Researcher: The target is a bacterial Mut7-C RNAse domain-containing protein.

Target sequence: MEMKFILDVHLGRLAKYLRLCGFDSLFSAFYDDREIIEVAIMESRVILTRDRLLLKSATMATGYLVKSQYHEEQLREVFEEFGLKQHVKLFSRCIACNTLLEEVRKEDIADRLLADTRAYYDRFRRCPGCDRIYWEGSHYDNMKKSLLPLL

Starting minibinder: NMNPEELRRAIFQQIHLYLEKIREELKKQGVHLSDDEMRKVYRAAYRIFLPILEKMSIGELRELLEALKKLV

Modeller: All structures and binding effects here are inferred by computation, not observed.

Researcher: The first step mutates binder His16 to Phe in helix 1 and Arg39 to Trp in helix 2. What happens?

Modeller: Predicted binding is greatly reduced, and no reliable pose emerges. His16 originally hydrogen-bonds to the backbone of target Met42, while Arg39 lies against target Leu26 and Val39 and forms a salt bridge with Glu43. Neither replacement can make those polar contacts, though their effects cannot be separated.

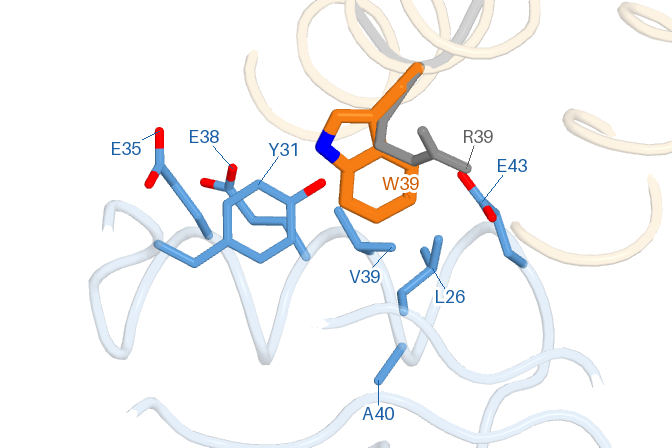
Binder Arg39 to Trp, overlaid on the earlier pose near target Leu26, Val39 and Glu43, with the old side chain gray, the new orange and target residues blue. Throughout, dashed lines are the polar contacts of just the one model drawn; the text follows the consensus of the predictions, so the two can differ.

Researcher: What about Glu5 to Ile in helix 1, with Asp36 to Glu in helix 2?

Modeller: Predicted binding is improved, and this becomes the reference. Ile5 gives up a hydrogen bond to target Thr59 but stays against Met60, whose nonpolar side chain may suit it. Binder Phe12 also reaches Met60, while Arg9 loses its bond to target Thr62. Glu36 only grazes target Tyr31. Either mutation could be responsible.

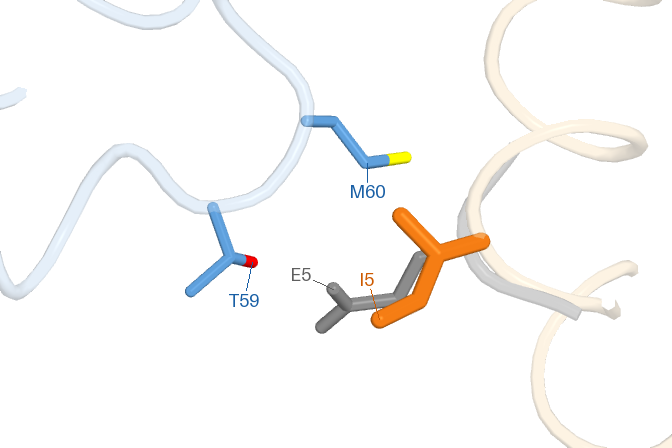
Binder Glu5 to Ile beside target Thr59 and Met60.

Researcher: Next come Phe12 to Leu, His16 to Trp and Gln29 to Glu, all in helix 1.

Modeller: The calculation strongly disfavors them. Leu12 touches the same target residues as the phenylalanine, Ile41, Met42 and Met60, but offers less surface. Trp16 rests on target Met42 and Glu43 without the backbone hydrogen bond. Position 29 has no lasting target contact in either form.

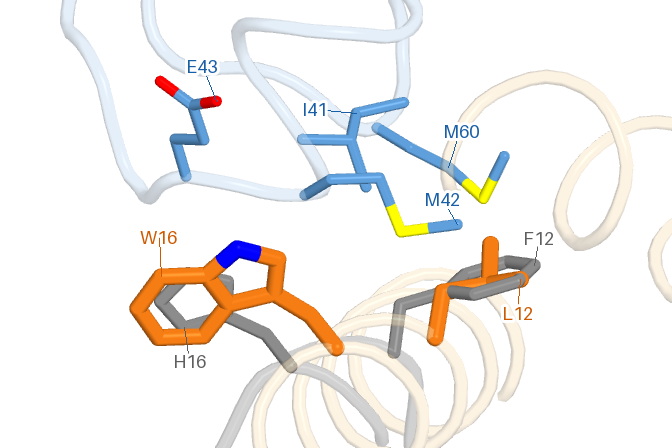
Binder Phe12 to Leu and His16 to Trp near target Ile41, Met42, Glu43 and Met60.

Researcher: And just Phe12 to Leu with His16 to Trp?

Modeller: Predicted binding is again sharply reduced, so the loss does not require Glu29. The histidine's hydrogen bond is missing, and Leu12 now reaches only target Ile41 and Met42. A new bond from binder Gln13 to the target Ile41 backbone evidently does not compensate.

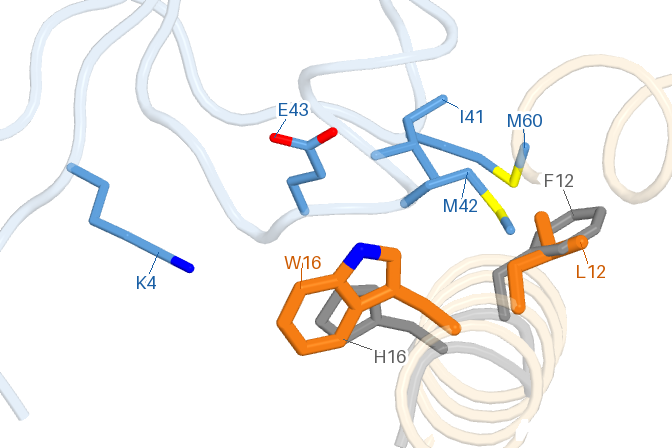
Binder Phe12 to Leu and His16 to Trp, with target Lys4, Ile41, Met42, Glu43 and Met60.

Researcher: How do Arg8 to Lys and Gln29 to Glu in helix 1 fare with Tyr42 to Gly in helix 2?

Modeller: They are favored by the calculation, and all three join the reference. Binder Tyr42 lay against target Met42 and Glu43, whereas glycine hardly touches Met42. Position 8 still only brushes target Met60, and position 29 remains out of contact. The contacts do not explain the gain, but the tyrosine appears dispensable.

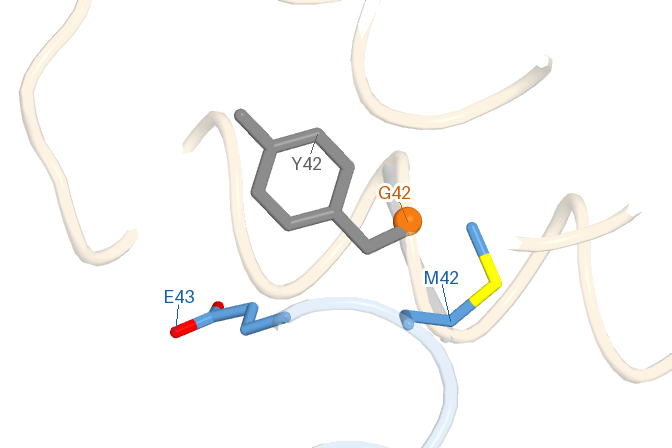
Binder Tyr42 to Gly beside target Met42 and Glu43.

Researcher: What follows from Ser34 to Thr in the loop and Ala44 to Lys in helix 2?

Modeller: Predicted binding is essentially unchanged, so the reference stays. Neither binder position steadily touches the target before or after, which probably explains the tolerance. Binder Lys8 settles against target Met60 without evident benefit.

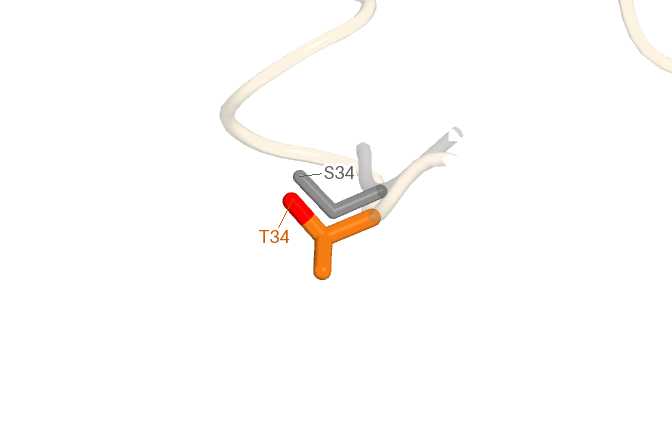
Binder Ser34 to Thr, with no target residue near enough to draw.

Researcher: Suppose Arg9 goes to Lys in helix 1, with Arg39 to Leu and Arg43 to Asn in helix 2.

Modeller: That is heavily disfavored by the calculation, leaving no dependable pose. In the reference, Arg9 hydrogen-bonds to the target Met60 backbone, Arg39 pairs with target Glu43, and Arg43 with target Glu35 and Glu38. Lysine keeps its charge, but leucine and asparagine are neutral, plausibly leaving this acidic helix short of partners.

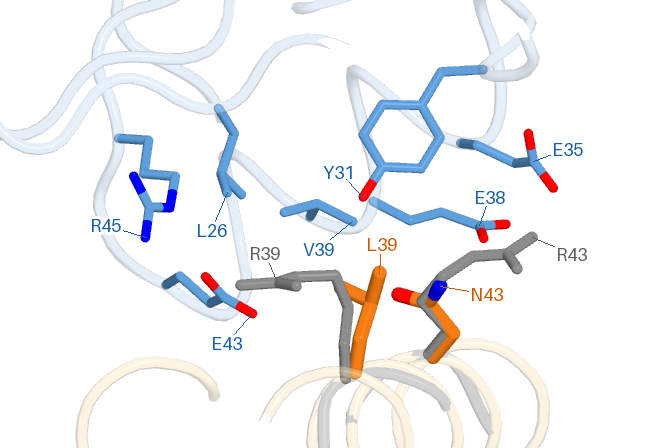
Binder Arg39 to Leu and Arg43 to Asn, overlaid on the earlier pose near target Glu35, Glu38, Val39 and Glu43.

Researcher: What does His16 to Trp do alongside Leu33 to Phe in the loop?

Modeller: It leaves predicted binding about the same, and neither mutation is kept. Trp16 lies on target Met42 and Glu43 without the hydrogen bond, and position 33 stays clear of the target. Binder Arg39 loses its salt bridge, but also its unfavorable closeness to target Arg45. This tolerance suggests Leu12 drove the earlier losses, although the surrounding binder sequence now differs.

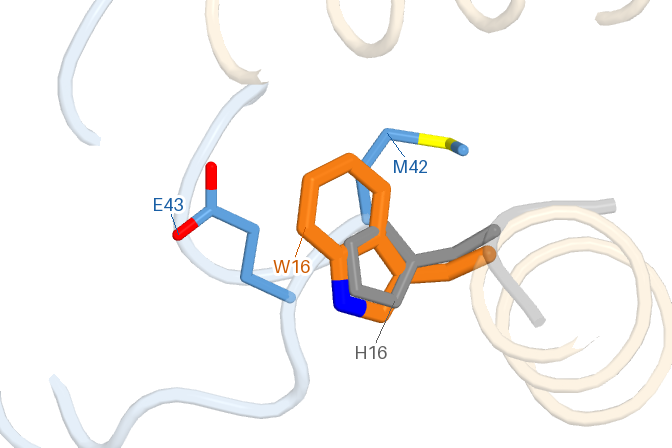
Binder His16 to Trp against target Met42 and Glu43.

Researcher: Then Arg9 to Trp and His16 to Phe, both in helix 1?

Modeller: Predicted binding is reduced. Trp9 leans on target Met60 and Phe16 on target Ile41 and Met42, but both backbone hydrogen bonds disappear. Binder Phe12 and Ile15 also lose their hold on Met42, so the new rings may displace existing packing.

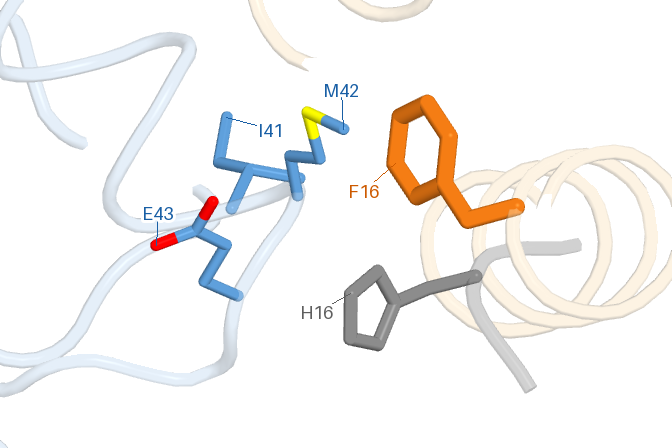
Binder His16 to Phe near target Ile41, Met42 and Glu43.

Researcher: Consider Ile15 to Ser in helix 1, plus Arg39 to Leu and Arg43 to Val.

Modeller: A large reduction in predicted binding follows, with no trustworthy pose. Small, polar serine replaces a nonpolar side chain that touched target Met42. Leucine and valine might mimic the arginines' packing on target Val39, but cannot pair with the surrounding glutamates.

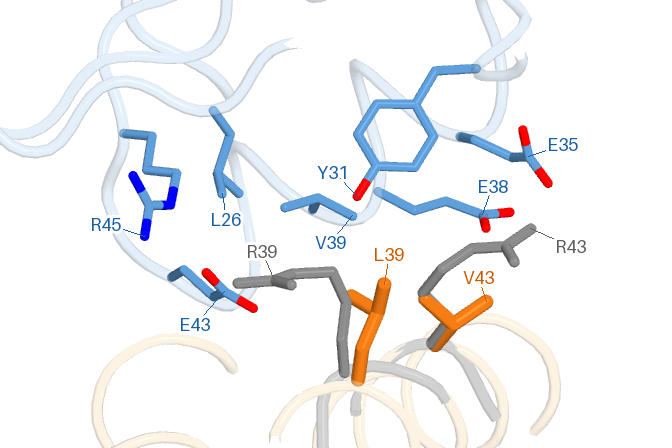
Binder Arg39 to Leu and Arg43 to Val, overlaid on the earlier pose near target Glu35, Glu38, Val39 and Glu43.

Researcher: What about Gln14 to Glu and His16 to Phe in helix 1, with Leu50 to Lys in helix 2?

Modeller: The calculation strongly disfavors this set and cannot place the binder with confidence. Gln14 had no steady contact, and Leu50 only skimmed target Met60. Charge near that methionine, another acid near an acidic surface, or losing the histidine could each contribute.

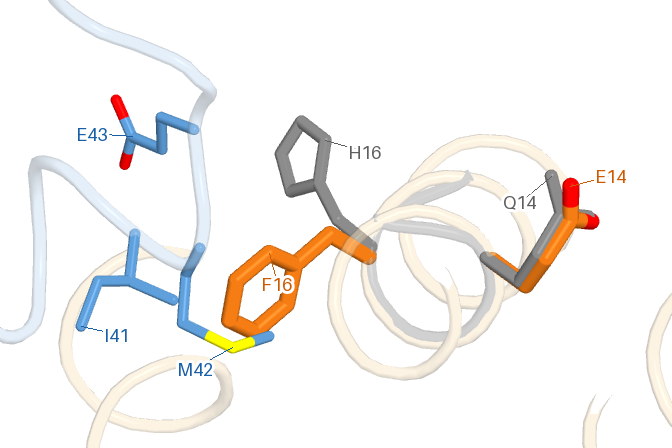
Binder His16 to Phe and Gln14 to Glu, overlaid on the earlier pose near target Ile41, Met42 and Glu43.

Researcher: And Ile5 to Gln, with Arg47 to Trp in helix 2?

Modeller: Predicted binding is much reduced. Gln5 still meets target Met60, though with a more polar side chain. Arg47 formed a salt bridge with target Glu38 despite sitting near target Arg34, and tryptophan scarcely reaches either. The bridge may be worth more than the repulsion costs.

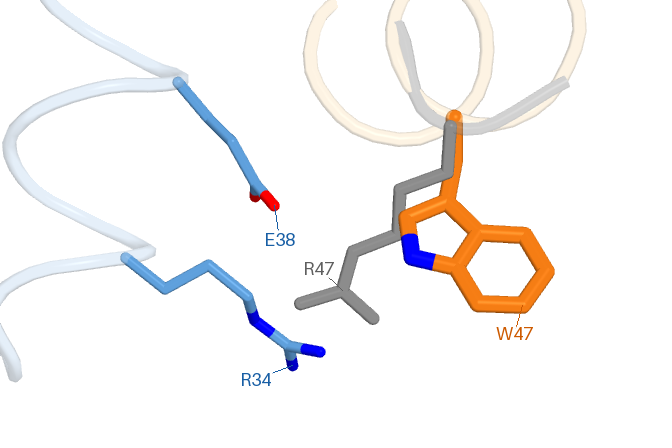
Binder Arg47 to Trp near target Arg34 and Glu38.

Researcher: The next step combines His16 to Asp, Arg43 to Val and Arg47 to Pro.

Modeller: It is strongly disfavored by the calculation, with no credible pose. The arginines that paired with target Glu35 and Glu38 are gone, aspartate would bring negative charge near target Glu43, and proline may distort the binder's helix 2.

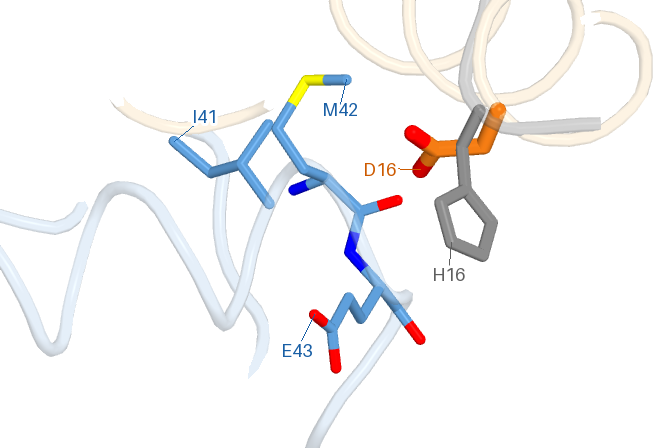
Binder His16 to Asp, overlaid on the earlier pose near target Ile41, Met42 and Glu43.

Researcher: How about Arg39 to Tyr with Arg47 to His?

Modeller: Predicted binding is greatly reduced, and the pose becomes uncertain. Both replacements can hydrogen-bond, but tyrosine is neutral and histidine is shorter and mostly uncharged. Polarity alone seems a poor substitute for salt bridges to target Glu43 and Glu38.

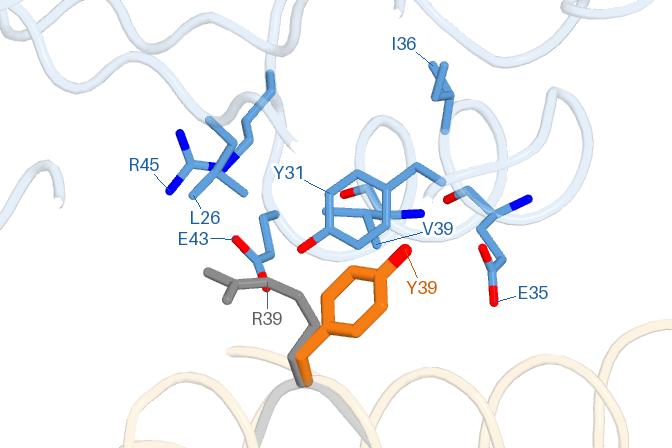
Binder Arg39 to Tyr, overlaid on the earlier pose near target Leu26, Val39, Glu43 and Arg45.

Researcher: What happens with Phe12 to Tyr and Leu50 to Pro?

Modeller: The pair is heavily disfavored by the calculation, and no convincing pose remains. Phe12 sat against target Ile41 and Met42, where an added hydroxyl might lack a partner. Leu50 contributed little contact, but proline there could disrupt helix 2, so tyrosine cannot be judged separately.

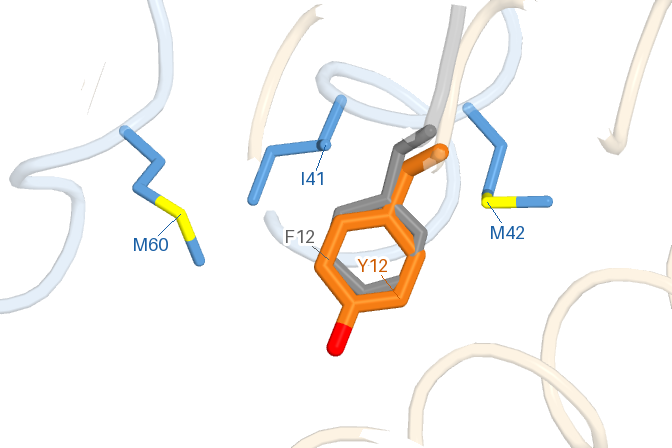
Binder Phe12 to Tyr near target Ile41, Met42 and Met60.

Researcher: Now take His16 to Ser and Arg39 to Gly, with Tyr46 to Leu in helix 2.

Modeller: Predicted binding is sharply reduced. Ser16 keeps the bond to the target Met42 backbone but loses the ring's packing, and Gly39 has no steady contact. Leu46 retains target Glu38, Ile41 and Met42 but not Met60. Binder Arg43 also lets go of target Glu35. The preserved hydrogen bond apparently cannot offset these losses.

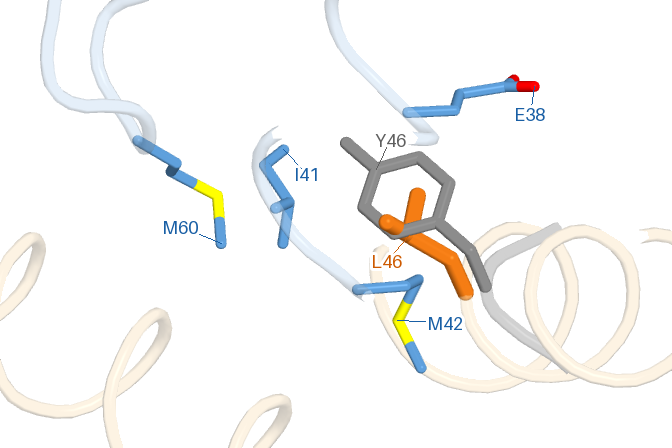
Binder Tyr46 to Leu near target Glu38, Ile41, Met42 and Met60.

Researcher: And Phe12 to Trp and Gln13 to Met in helix 1, with Tyr46 to Phe?

Modeller: The calculation disfavors these by a wide margin. Trp12 still covers target Ile41 and Met42, but Met13 cannot keep the glutamine's hydrogen bond to target Ser44. Phe46 loses target Met60, as does binder Ile5. Keeping aromatic rings seems insufficient, perhaps because their exact fit matters.

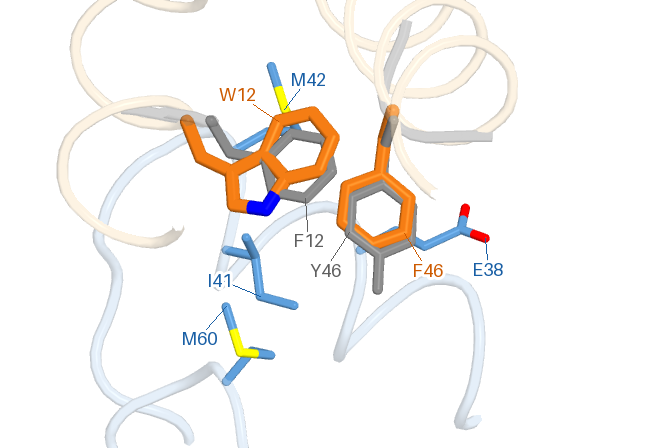
Binder Tyr46 to Phe and Phe12 to Trp near target Glu38, Ile41, Met42 and Met60.

Researcher: What about Arg9 to Glu with Arg47 to Ile?

Modeller: Predicted binding is reduced by a large amount. Glutamate cannot donate the arginine's hydrogen bond to the target Met60 backbone and barely meets that residue. Ile47 only grazes target Glu38, with no salt bridge.

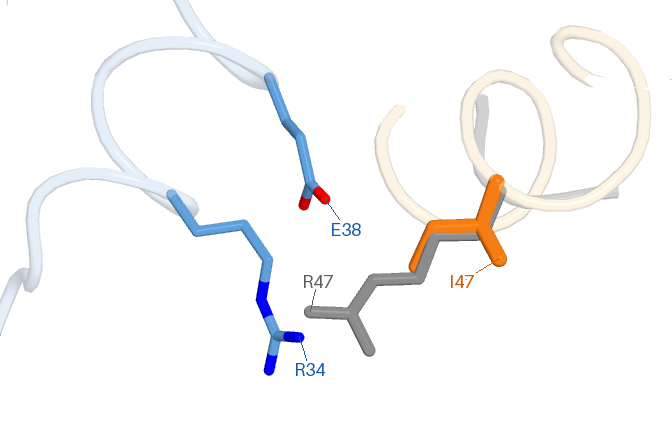
Binder Arg47 to Ile near target Arg34 and Glu38.

Researcher: Which design is best overall?

Modeller: The reference from step five, carrying Glu5 to Ile, Arg8 to Lys, Gln29 to Glu, Asp36 to Glu and Tyr42 to Gly. Its predicted binding is improved over the start, and its modelled interface is confident.

Final sequence: NMNPIELKRAIFQQIHLYLEKIREELKKEGVHLSDEEMRKVGRAAYRIFLPILEKMSIGELRELLEALKKLV

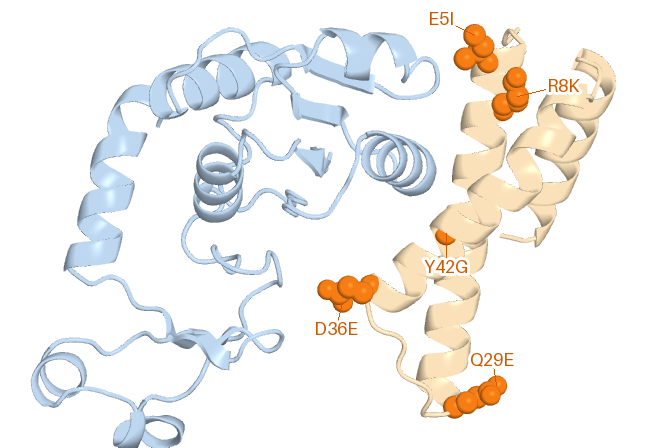
The final complex, with the target pale blue, the binder pale orange and side chains that differ from the start as orange spheres.

Researcher: So what does this target want from a binder?

Modeller: The predictions favor long, positive side chains at binder positions 39, 43 and 47, facing target Glu43, Glu35 and Glu38. They also favor nonpolar packing around target Ile41, Met42 and Met60, supplied by binder Ile5, Phe12, Ile15 and Tyr46. Binder Arg9, Gln13 and His16 add hydrogen bonds to the target's Met60 backbone, Ser44 and Met42 backbone, although tryptophan can be tolerated at 16. Binder position 42 needs no bulk.

The calculations argue against removing those arginines, replacing Phe12 or Tyr46, adding acids at positions 9 or 16, and putting proline in helix 2. Every step combines mutations, so each of these preferences remains an inference.